Changing a nanobody's loops against TsaE

The surface this nanobody covers on TsaE, the tRNA threonylcarbamoyladenosine biosynthesis protein from the Bacteroidota/Chlorobiota group, consists of a beta strand, neighbouring helices and the loops around them. It mixes hydrophobic side chains with acidic ones. No binding measurements go into this account, and the structures and outcomes are all computed.

The target sequence is MTTKKIFHSHSEEETISIAHNFCNDLSIGDIVALVGELGSGKTLFIRGVCSYFKVDELVTSPTFTIMNQYTGYYKDNEFNIIHIDLYRIKNLQELIDLGFIEILSAPNSIIFIEWAEKAESLIPKPHYRIEFQNVEGDENQRIIIIEQIV

The starting nanobody is QVQLVESGGGLVQAGGSLRLSCAASGRTSSLLLMGWFRQAPGKEREFVAAIILIIGKTYYADSVKGRFTISRDNAKNTVYLQMNSLKPEDTAVYYCAAVYIIIWDIADPENYDYWGQGTQVTVSS

The predicted pose of the binder on its target:
């Protein structure tokens, strides 16, 4: 099934709720590419994912760094949530030299990539793509578009 | 908090070998990057080697590539530096460093949050 799902969020709480429902579709090994402007809700969505998986660490955007790792819990099993932010990437070779390709197949992990459009050619298929759009005239509303790229 | 304890330093003749260990304790489950730096008298602290713990990918300074090997034992929260073909120029205090995040310049000591107290390596001619 290759459906595009479109959600309208009117609050931070609603964005977190959308993230919680999305987590029902996730499995170890999944890659989630997040795209959208600064402040569009990408990191808040990831906080929602982290709360669903009972992450205890403070979840912040790694905008000035490349990567954070958190420990998630599901049905008494630990796994890694790898949170990558490509905002500051200057070229793909620099990213490859840091082991980005290897990280995408890290064991026992689910991977979330902010600003993923900067490295789209390096992200294997299938993966999820989540697009965040601001709504002109309503700073609290977001459009969240979720699809599988196959 | 993470505590790092180095061991394995000492005096060795040129051409010899030493193996350094760095044991991490405290909150270690989310540590992402560990590495080794060294500082000779009168010089700045310089990058030697690093490893991304979850995937085992390694990085080396050009001056040690081919002679030094960094490795990990994640079950023991320990990182090793095997130093072969040692030269007098390798004489320094060797520091273990760790961080929970990866930033773009893994060779910059300012990007590591946790440090050991260091272990002396002396290579005689």
């Amino acid at each position: 099934m290759t459906t595009k799902k479109i959600f309208h969020s009117h609050s931070e709480e609603e964005t977190i709720s959308i993230a919680h429902n999305f987590c029902n579709d996730l499995s170890i090994g999944d890659i989630v590419a997040l795209v959208g402007e600064l402040g569009s809700g990408k990191t808040l969505f990831i906080r929602g994912v982290c709360s669903y998986f009972k992450v205890d660490e403070l979840v912040t955007s790694p905008t000035f760094t490349i990567m954070n790792q958190y420990t998630g819990y599901y049905k008494d099993n630990e796994f890694n949530i790898i949170h990558i932010d490509l905002y500051r990437i200057k070229n793909l070779q620099e990213l490859i030299d840091l082991g980005f390709i290897e990280i995408l197949s890290a064991p026992n992990s689910i991977i979330f990539i902010e600003w993923a459009e900067k490295a789209e050619s390096l992200i294997p298929k299938p993966h999820y793509r989540i697009e965040f759009q601001n709504v002109e005239g309503d700073e609290n509303q977001r459009i969240i578009i979720i699809e599988q790229i196959v | 908090q993470v505590q790092l304890v180095e061991s394995g330093g000492g005096l060795v003749q040129a051409g010899g070998s030493l193996r350094l260990s760095c044991a991490a304790s405290g909150r270690t489950s989310s540590l992402l990057l560990m590495g080794w730096f060294r500082q000779a008298p009168g010089k700045e602290r310089e990058f030697v080697a690093a490893i991304i713990l979850i995937i085992g990918k390694t990085y080396y300074a050009d001056s040690v590539k081919g002679r030094f090997t960094i490795s990990r034992d994640n079950a023991k929260n320990t990182v090793y530096l095997q130093m072969n073909s040692l030269k007098p120029e390798d004489t320094a205090v060797y520091y273990c460093a760790a961080v929970y995040i990866i930033i773009w310049d893994i060779a910059d000591p300012e990007n590591y949050d946790y440090w050991g107290q260091g272990t002396q390596v002396t290579v005689s001619s």

Numbering runs sequentially along each chain, with no antibody scheme. At the start, the binder's CDR1 lies by the target's M67 and Q69, CDR2 covers the stretch from L98 to A106, and CDR3 pairs its backbone with the strand at I66 and M67. Each candidate is built on the best design so far, and changed positions always refer to the binder.

The first candidate changes Y to E at position 100 and W to E at position 104. Y100 only grazes the target's Q69, while W104 rests on I66, I89 and E94. Honestly, the double mutant looks like a big step backward in the prediction, with no reliable bound pose. Putting a carboxylate beside the target's E94 while removing a large hydrophobic ring is a plausible cause, but the changes cannot be separated.

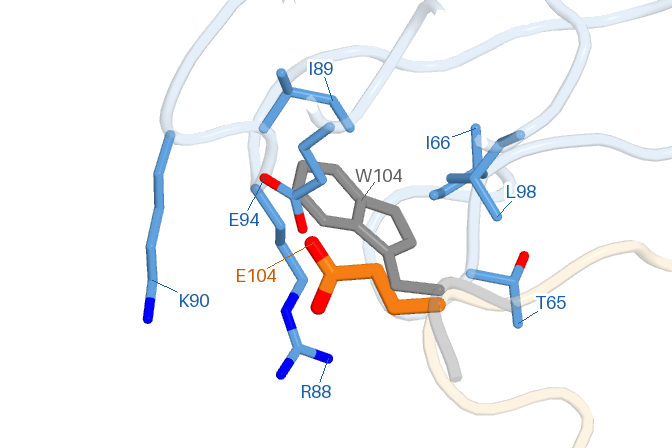
W to E at position 104, with the old side chain gray, the new one orange and target residues, including I66, I89 and E94, blue. Here and below, any dashes link polar atoms that lie close in one sampled model; the text counts only contacts that most of the models share.

Next is Y to N at position 59. The tyrosine lies against the target's L98 and hydrogen bonds to its backbone. In comparison to the starting design, this binder shows essentially no change in predicted affinity. N59 just brushes the target's D97, and the contacts do not explain why losing the ring costs so little. Tyrosine stays.

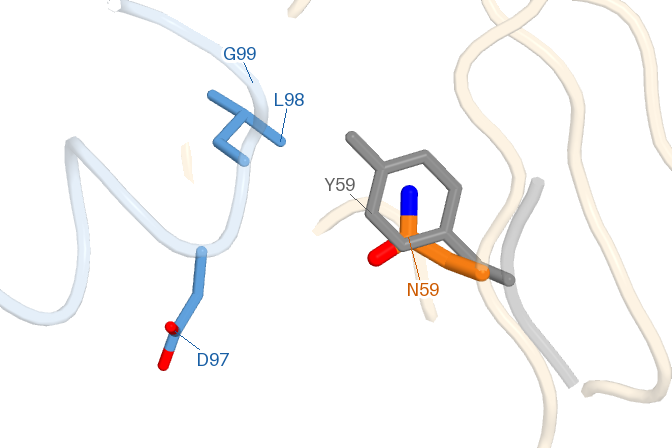
Y to N at position 59, near the target's D97, L98 and G99.

Another candidate combines I to L at position 55 with Y to T at position 59. I55 sits against the target's E102, I103 and A106, and Y59 against L98. Seemingly, this variant's predicted affinity is far lower, and it has no convincing pose. Leucine is as greasy as isoleucine but branches farther out, so shape may matter, though the threonine could also be responsible.

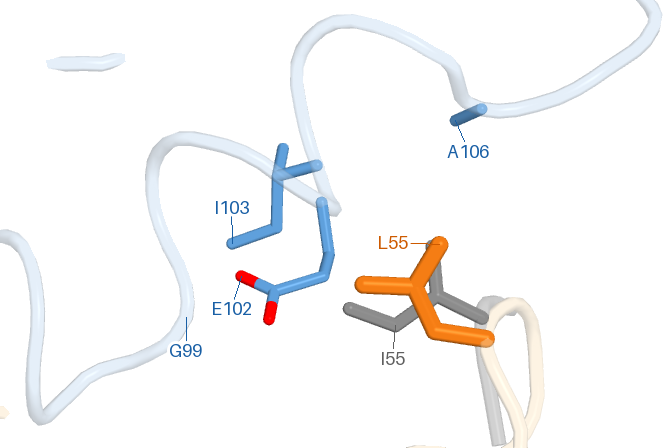
I to L at position 55, beside the target's E102, I103 and A106.

Then come I to L at position 52 and I to Y at position 55. I52 lightly touches the target's L98 and I103, near where I55 meets the helix. The pair is a large predicted loss for binding, and the nanobody cannot be placed with confidence. Tyrosine may be too bulky here, but its effect is not isolated.

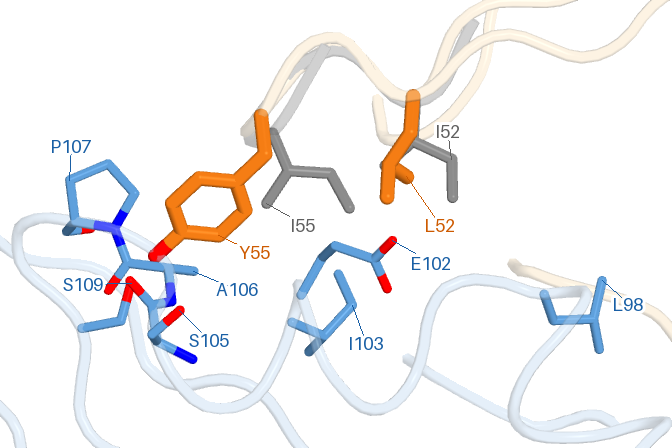
I to Y at position 55 and I to L at position 52, overlaid on the earlier pose near the target's L98, E102, I103 and A106.

Now I to F at position 55 comes alone, replacing the side chain on the target's E102, I103 and A106. With this change, predicted affinity falls sharply and no dependable pose remains. Phenylalanine is thoroughly hydrophobic, which suggests that hydrophobicity is not enough at this spot.

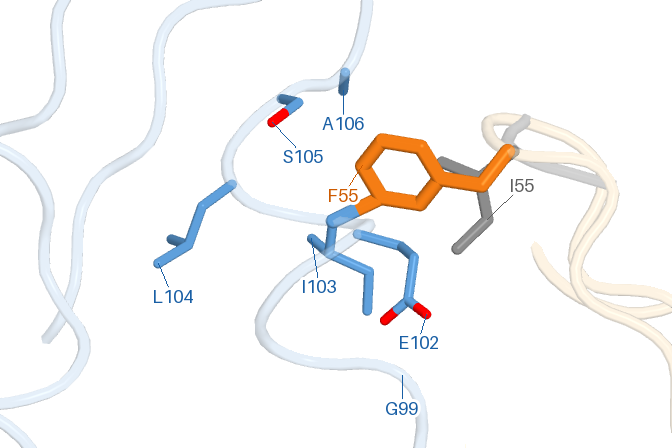
I to F at position 55, with the target's E102, I103 and A106.

The following candidate changes I to M at position 55, at that same helical contact. Honestly, the mutant looks like a major step backward when modelled, again without a trustworthy pose. Since even a flexible chain fails to substitute, the site probably favors isoleucine's compact, beta-branched shape. The starting design is still the best design so far.

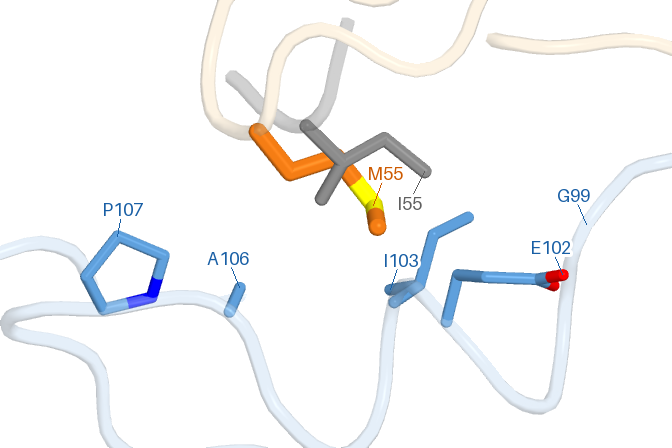
I to M at position 55, near the target's G99, E102, I103 and A106.

Back in CDR3, the change is W to H at position 104, where the tryptophan covers the target's I66, I89 and E94. In comparison to the starting design, this binder shows a gain in predicted affinity. H104 still leans on I66, gives up I89 and hydrogen bonds to E94. Elsewhere, the binder's Y59 now bonds to the backbone of the target's D97, its I103 meets F64, and its K57 leaves L98. A smaller polar ring likely suits a site that is part greasy and part acidic. H104 is carried forward.

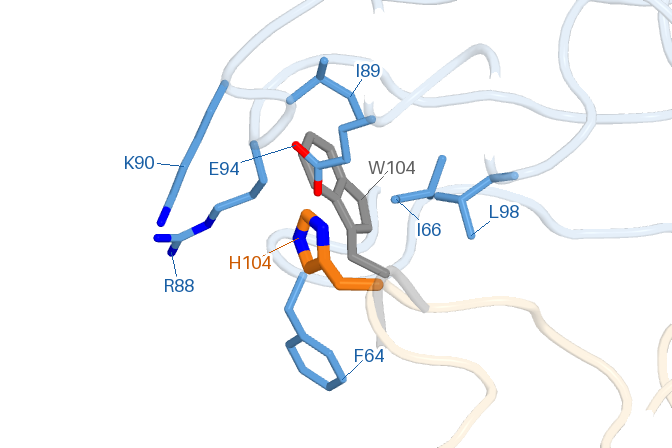
W to H at position 104, among the target's I66, I89 and E94.

On that background come I to R at position 55 and Y to M at position 59. I55 holds its helical contact, and Y59 bonds to the target's D97 backbone. Seemingly, the variant's computed affinity is much lower than that of the best design so far, with no credible pose. Arginine might look like a partner for the target's E102, but it lacks isoleucine's shape, and methionine lacks tyrosine's hydroxyl. Either could matter.

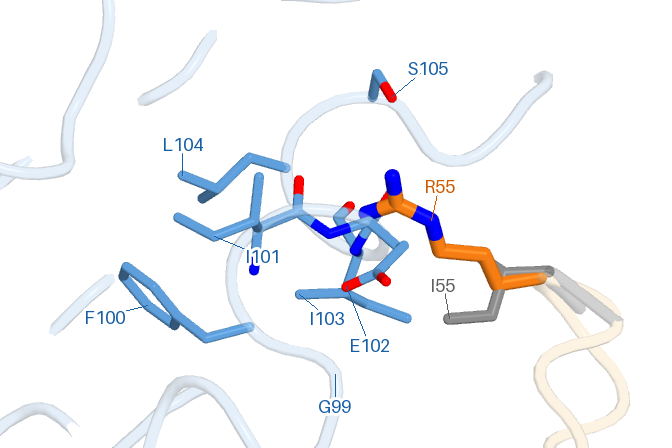
I to R at position 55, overlaid on the earlier pose near the target's G99, E102 and I103.

The next candidate has I to H at position 54 and I to N at position 103. The binder's I54 lies on the target's N80 and A106, and its I103 on F64. Together they are a heavy predicted loss for binding, and the pose becomes uncertain. Both trade a hydrophobic contact for a polar group, so this result alone cannot assign blame.

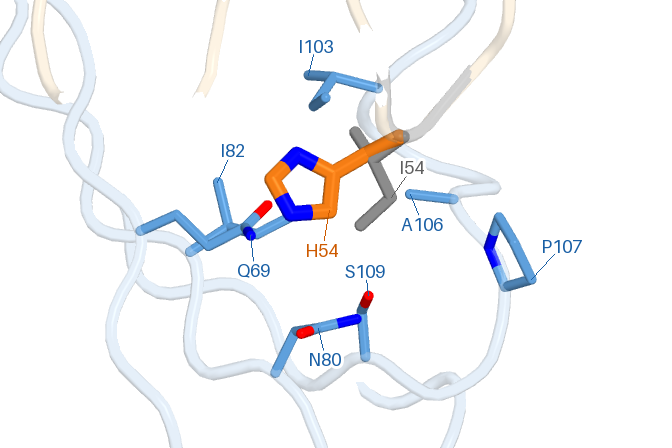
I to H at position 54, overlaid on the earlier pose near the target's N80, I82 and A106.

In CDR1, the change is L to W at position 32, where leucine nestles against the target's M67 and Q69. With tryptophan, predicted affinity drops steeply and no well-defined complex emerges. The rigid double ring is probably too large for the space over the strand.

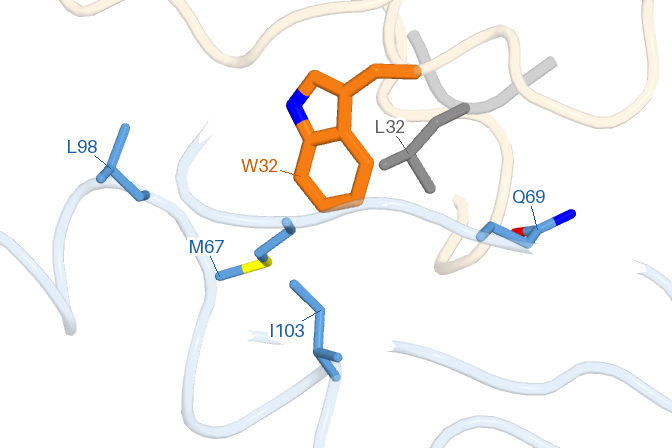
L to W at position 32, by the target's M67 and Q69.

Then L to M at position 32 is paired with I to N at position 103, replacing the side chains on the target's M67 and Q69 and on F64. Honestly, this mutant looks like an improvement in the prediction. M32 rests on Q69, and N103 skims F64, T65 and I66. The binder's I101, I102 and H104 lose their packing on the target's N68, M67 and I66, respectively, so the contacts do not explain the gain. Both changes are kept, with neither getting sole credit. Since N103 is tolerated here, histidine at 54 becomes the likelier culprit in the earlier pair.

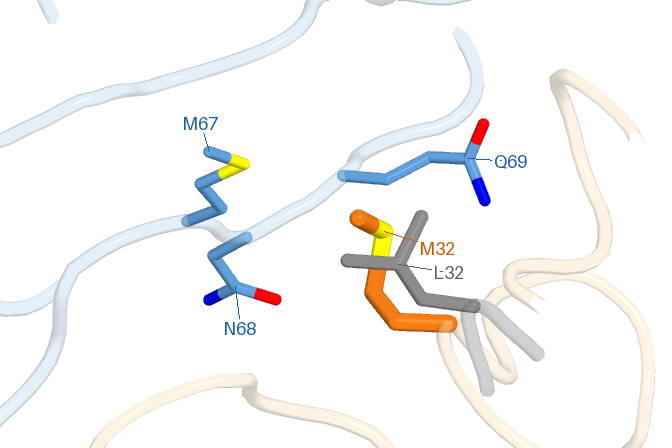
L to M at position 32, beside the target's M67, N68 and Q69.

Next, Y to S at position 59 replaces the tyrosine bonded to the target's D97 backbone. In comparison to the best design so far, this binder shows a loss of predicted affinity. S59 makes no lasting contact, although the binder's M32 and I101 pick up the target's N68, and its I102 regains M67. Serine may be too short to reach. Asparagine was neutral on the starting design, so the cost seems to depend on the replacement or the background.

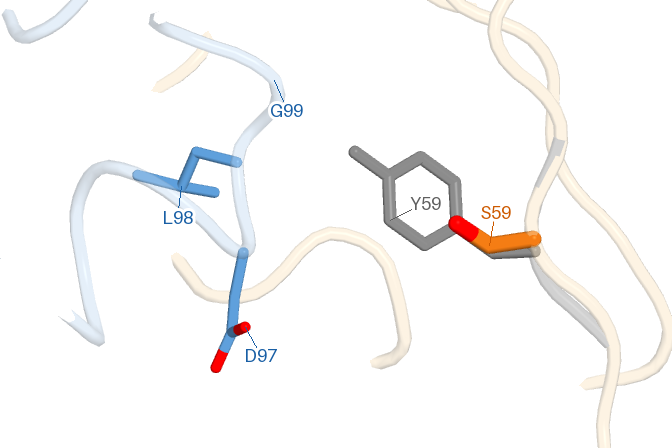
Y to S at position 59, with the target's D97, L98 and G99.

Another candidate joins Y to H at position 59 with I to M at position 102. Y59 bonds to the target's D97 backbone, and I102 pairs backbone to backbone with I66 and M67. Seemingly, the variant's predicted affinity is lower. H59 settles on the target's L98 without the D97 bond, while M102 keeps the pairing and adds packing on M67 and L98. The binder also gains contacts from M32 to M67, I101 to N68 and N103 to the F64 backbone, but its I106 leaves L98. The lost interactions may outweigh the new ones, though neither change is isolated.

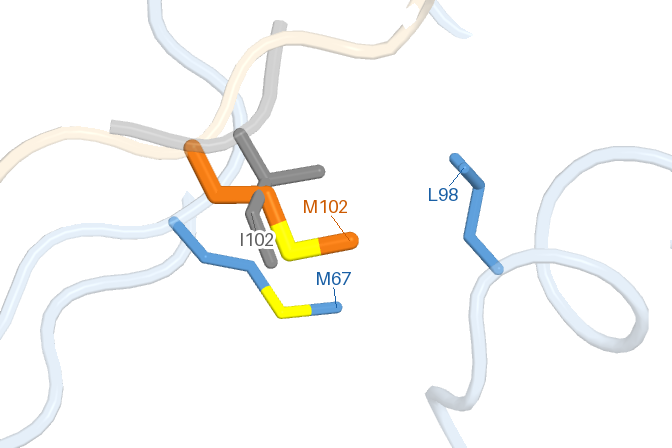
I to M at position 102, near the target's M67 and L98.

Now S to P at position 29 comes with K to Q at position 57. S29 grazes the target's Q69 and T71, while K57 lies along G99 and E102 and forms a salt bridge with the latter. The combination is a severe predicted loss for binding, leaving no reliable pose. Glutamine cannot make the salt bridge, and proline removes a hydroxyl and constrains CDR1, so either or both may be at fault.

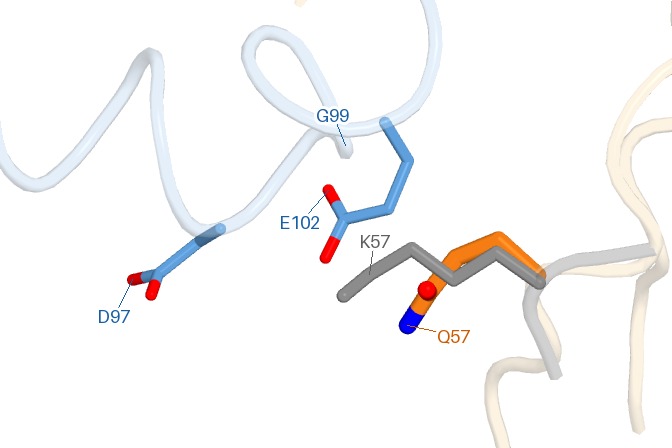
K to Q at position 57, near the target's D97, G99 and E102.

The following candidate changes I to R at position 54 and I to W at position 102. I54 sits on the target's N80 and A106, and I102 pairs with the strand at I66 and M67. With both changes, computed affinity falls a long way and the binder has no settled placement. A long charged chain may fit poorly at 54, or tryptophan may crowd the backbone pairing.

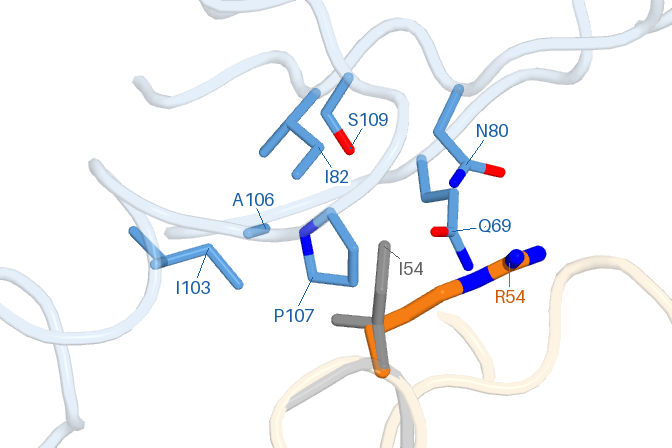
I to R at position 54, overlaid on the earlier pose near the target's N80, I82 and A106.

Then there is I to G at position 101, where isoleucine presses on the target's T65. Honestly, the mutant looks like a big improvement in the prediction. G101 only brushes T65, M67 and N68, but the binder's M32 now packs on M67 and N68, and H104 shows its hydrogen bond to E94 again. Removing the side chain probably gives the loops room or flexibility to seat against the strand. This change is kept.

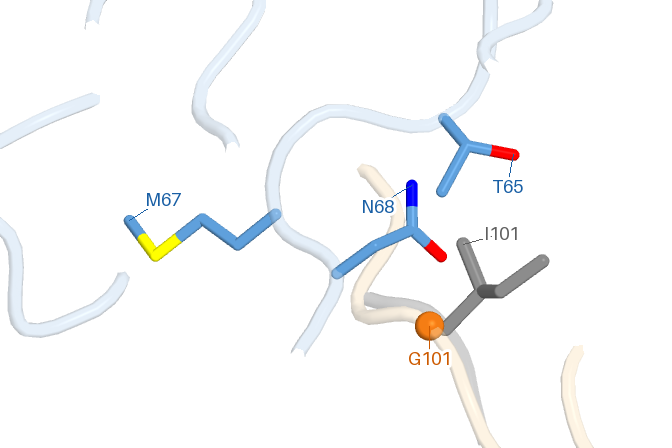
I to G at position 101, by the target's T65, M67 and N68.

That candidate is the best overall, carrying M32, G101, N103 and H104. It is predicted to bind far better than the start, with a confidently modelled interface.

Its sequence is QVQLVESGGGLVQAGGSLRLSCAASGRTSSLMLMGWFRQAPGKEREFVAAIILIIGKTYYADSVKGRFTISRDNAKNTVYLQMNSLKPEDTAVYYCAAVYGINHDIADPENYDYWGQGTQVTVSS

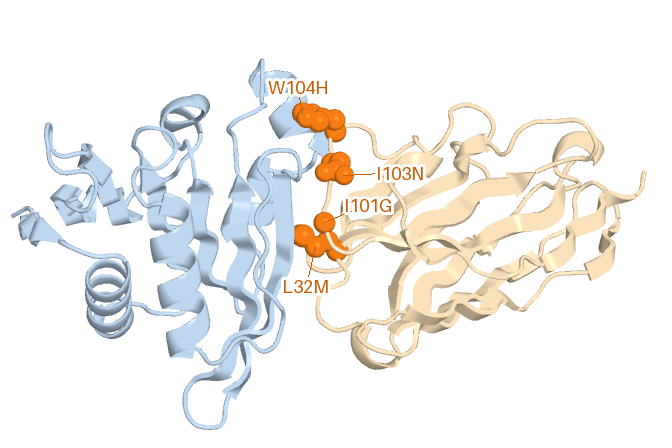
The whole final complex, with the target pale blue, the binder pale orange and side chains that differ from the start as orange spheres.

So what does TsaE want from a binder? Along its strand, the predictions favor backbone pairing from binder position 102 to the target's I66 and M67, with glycine just before it. They favor a flexible methionine at 32 over the target's M67 to Q69, and a small polar ring at 104 that touches I66 and hydrogen bonds to E94. Position 103 tolerates asparagine. In the final model, the binder's S29 and S30 add hydrogen bonds to the target's Q69, T71 and E57, and its I106 covers L98.

On the helical side, the predictions favor isoleucine at 55 against the target's E102, I103 and A106. They also support keeping isoleucine at 54 and lysine at 57 for the salt bridge to E102, though those positions were only changed in pairs. Tyrosine at 59 reaches the target's D97 backbone but is less strictly required. The things to avoid are other shapes at 55, tryptophan at 32, serine at 59 and, more tentatively, an acid at 104 facing the target's E94.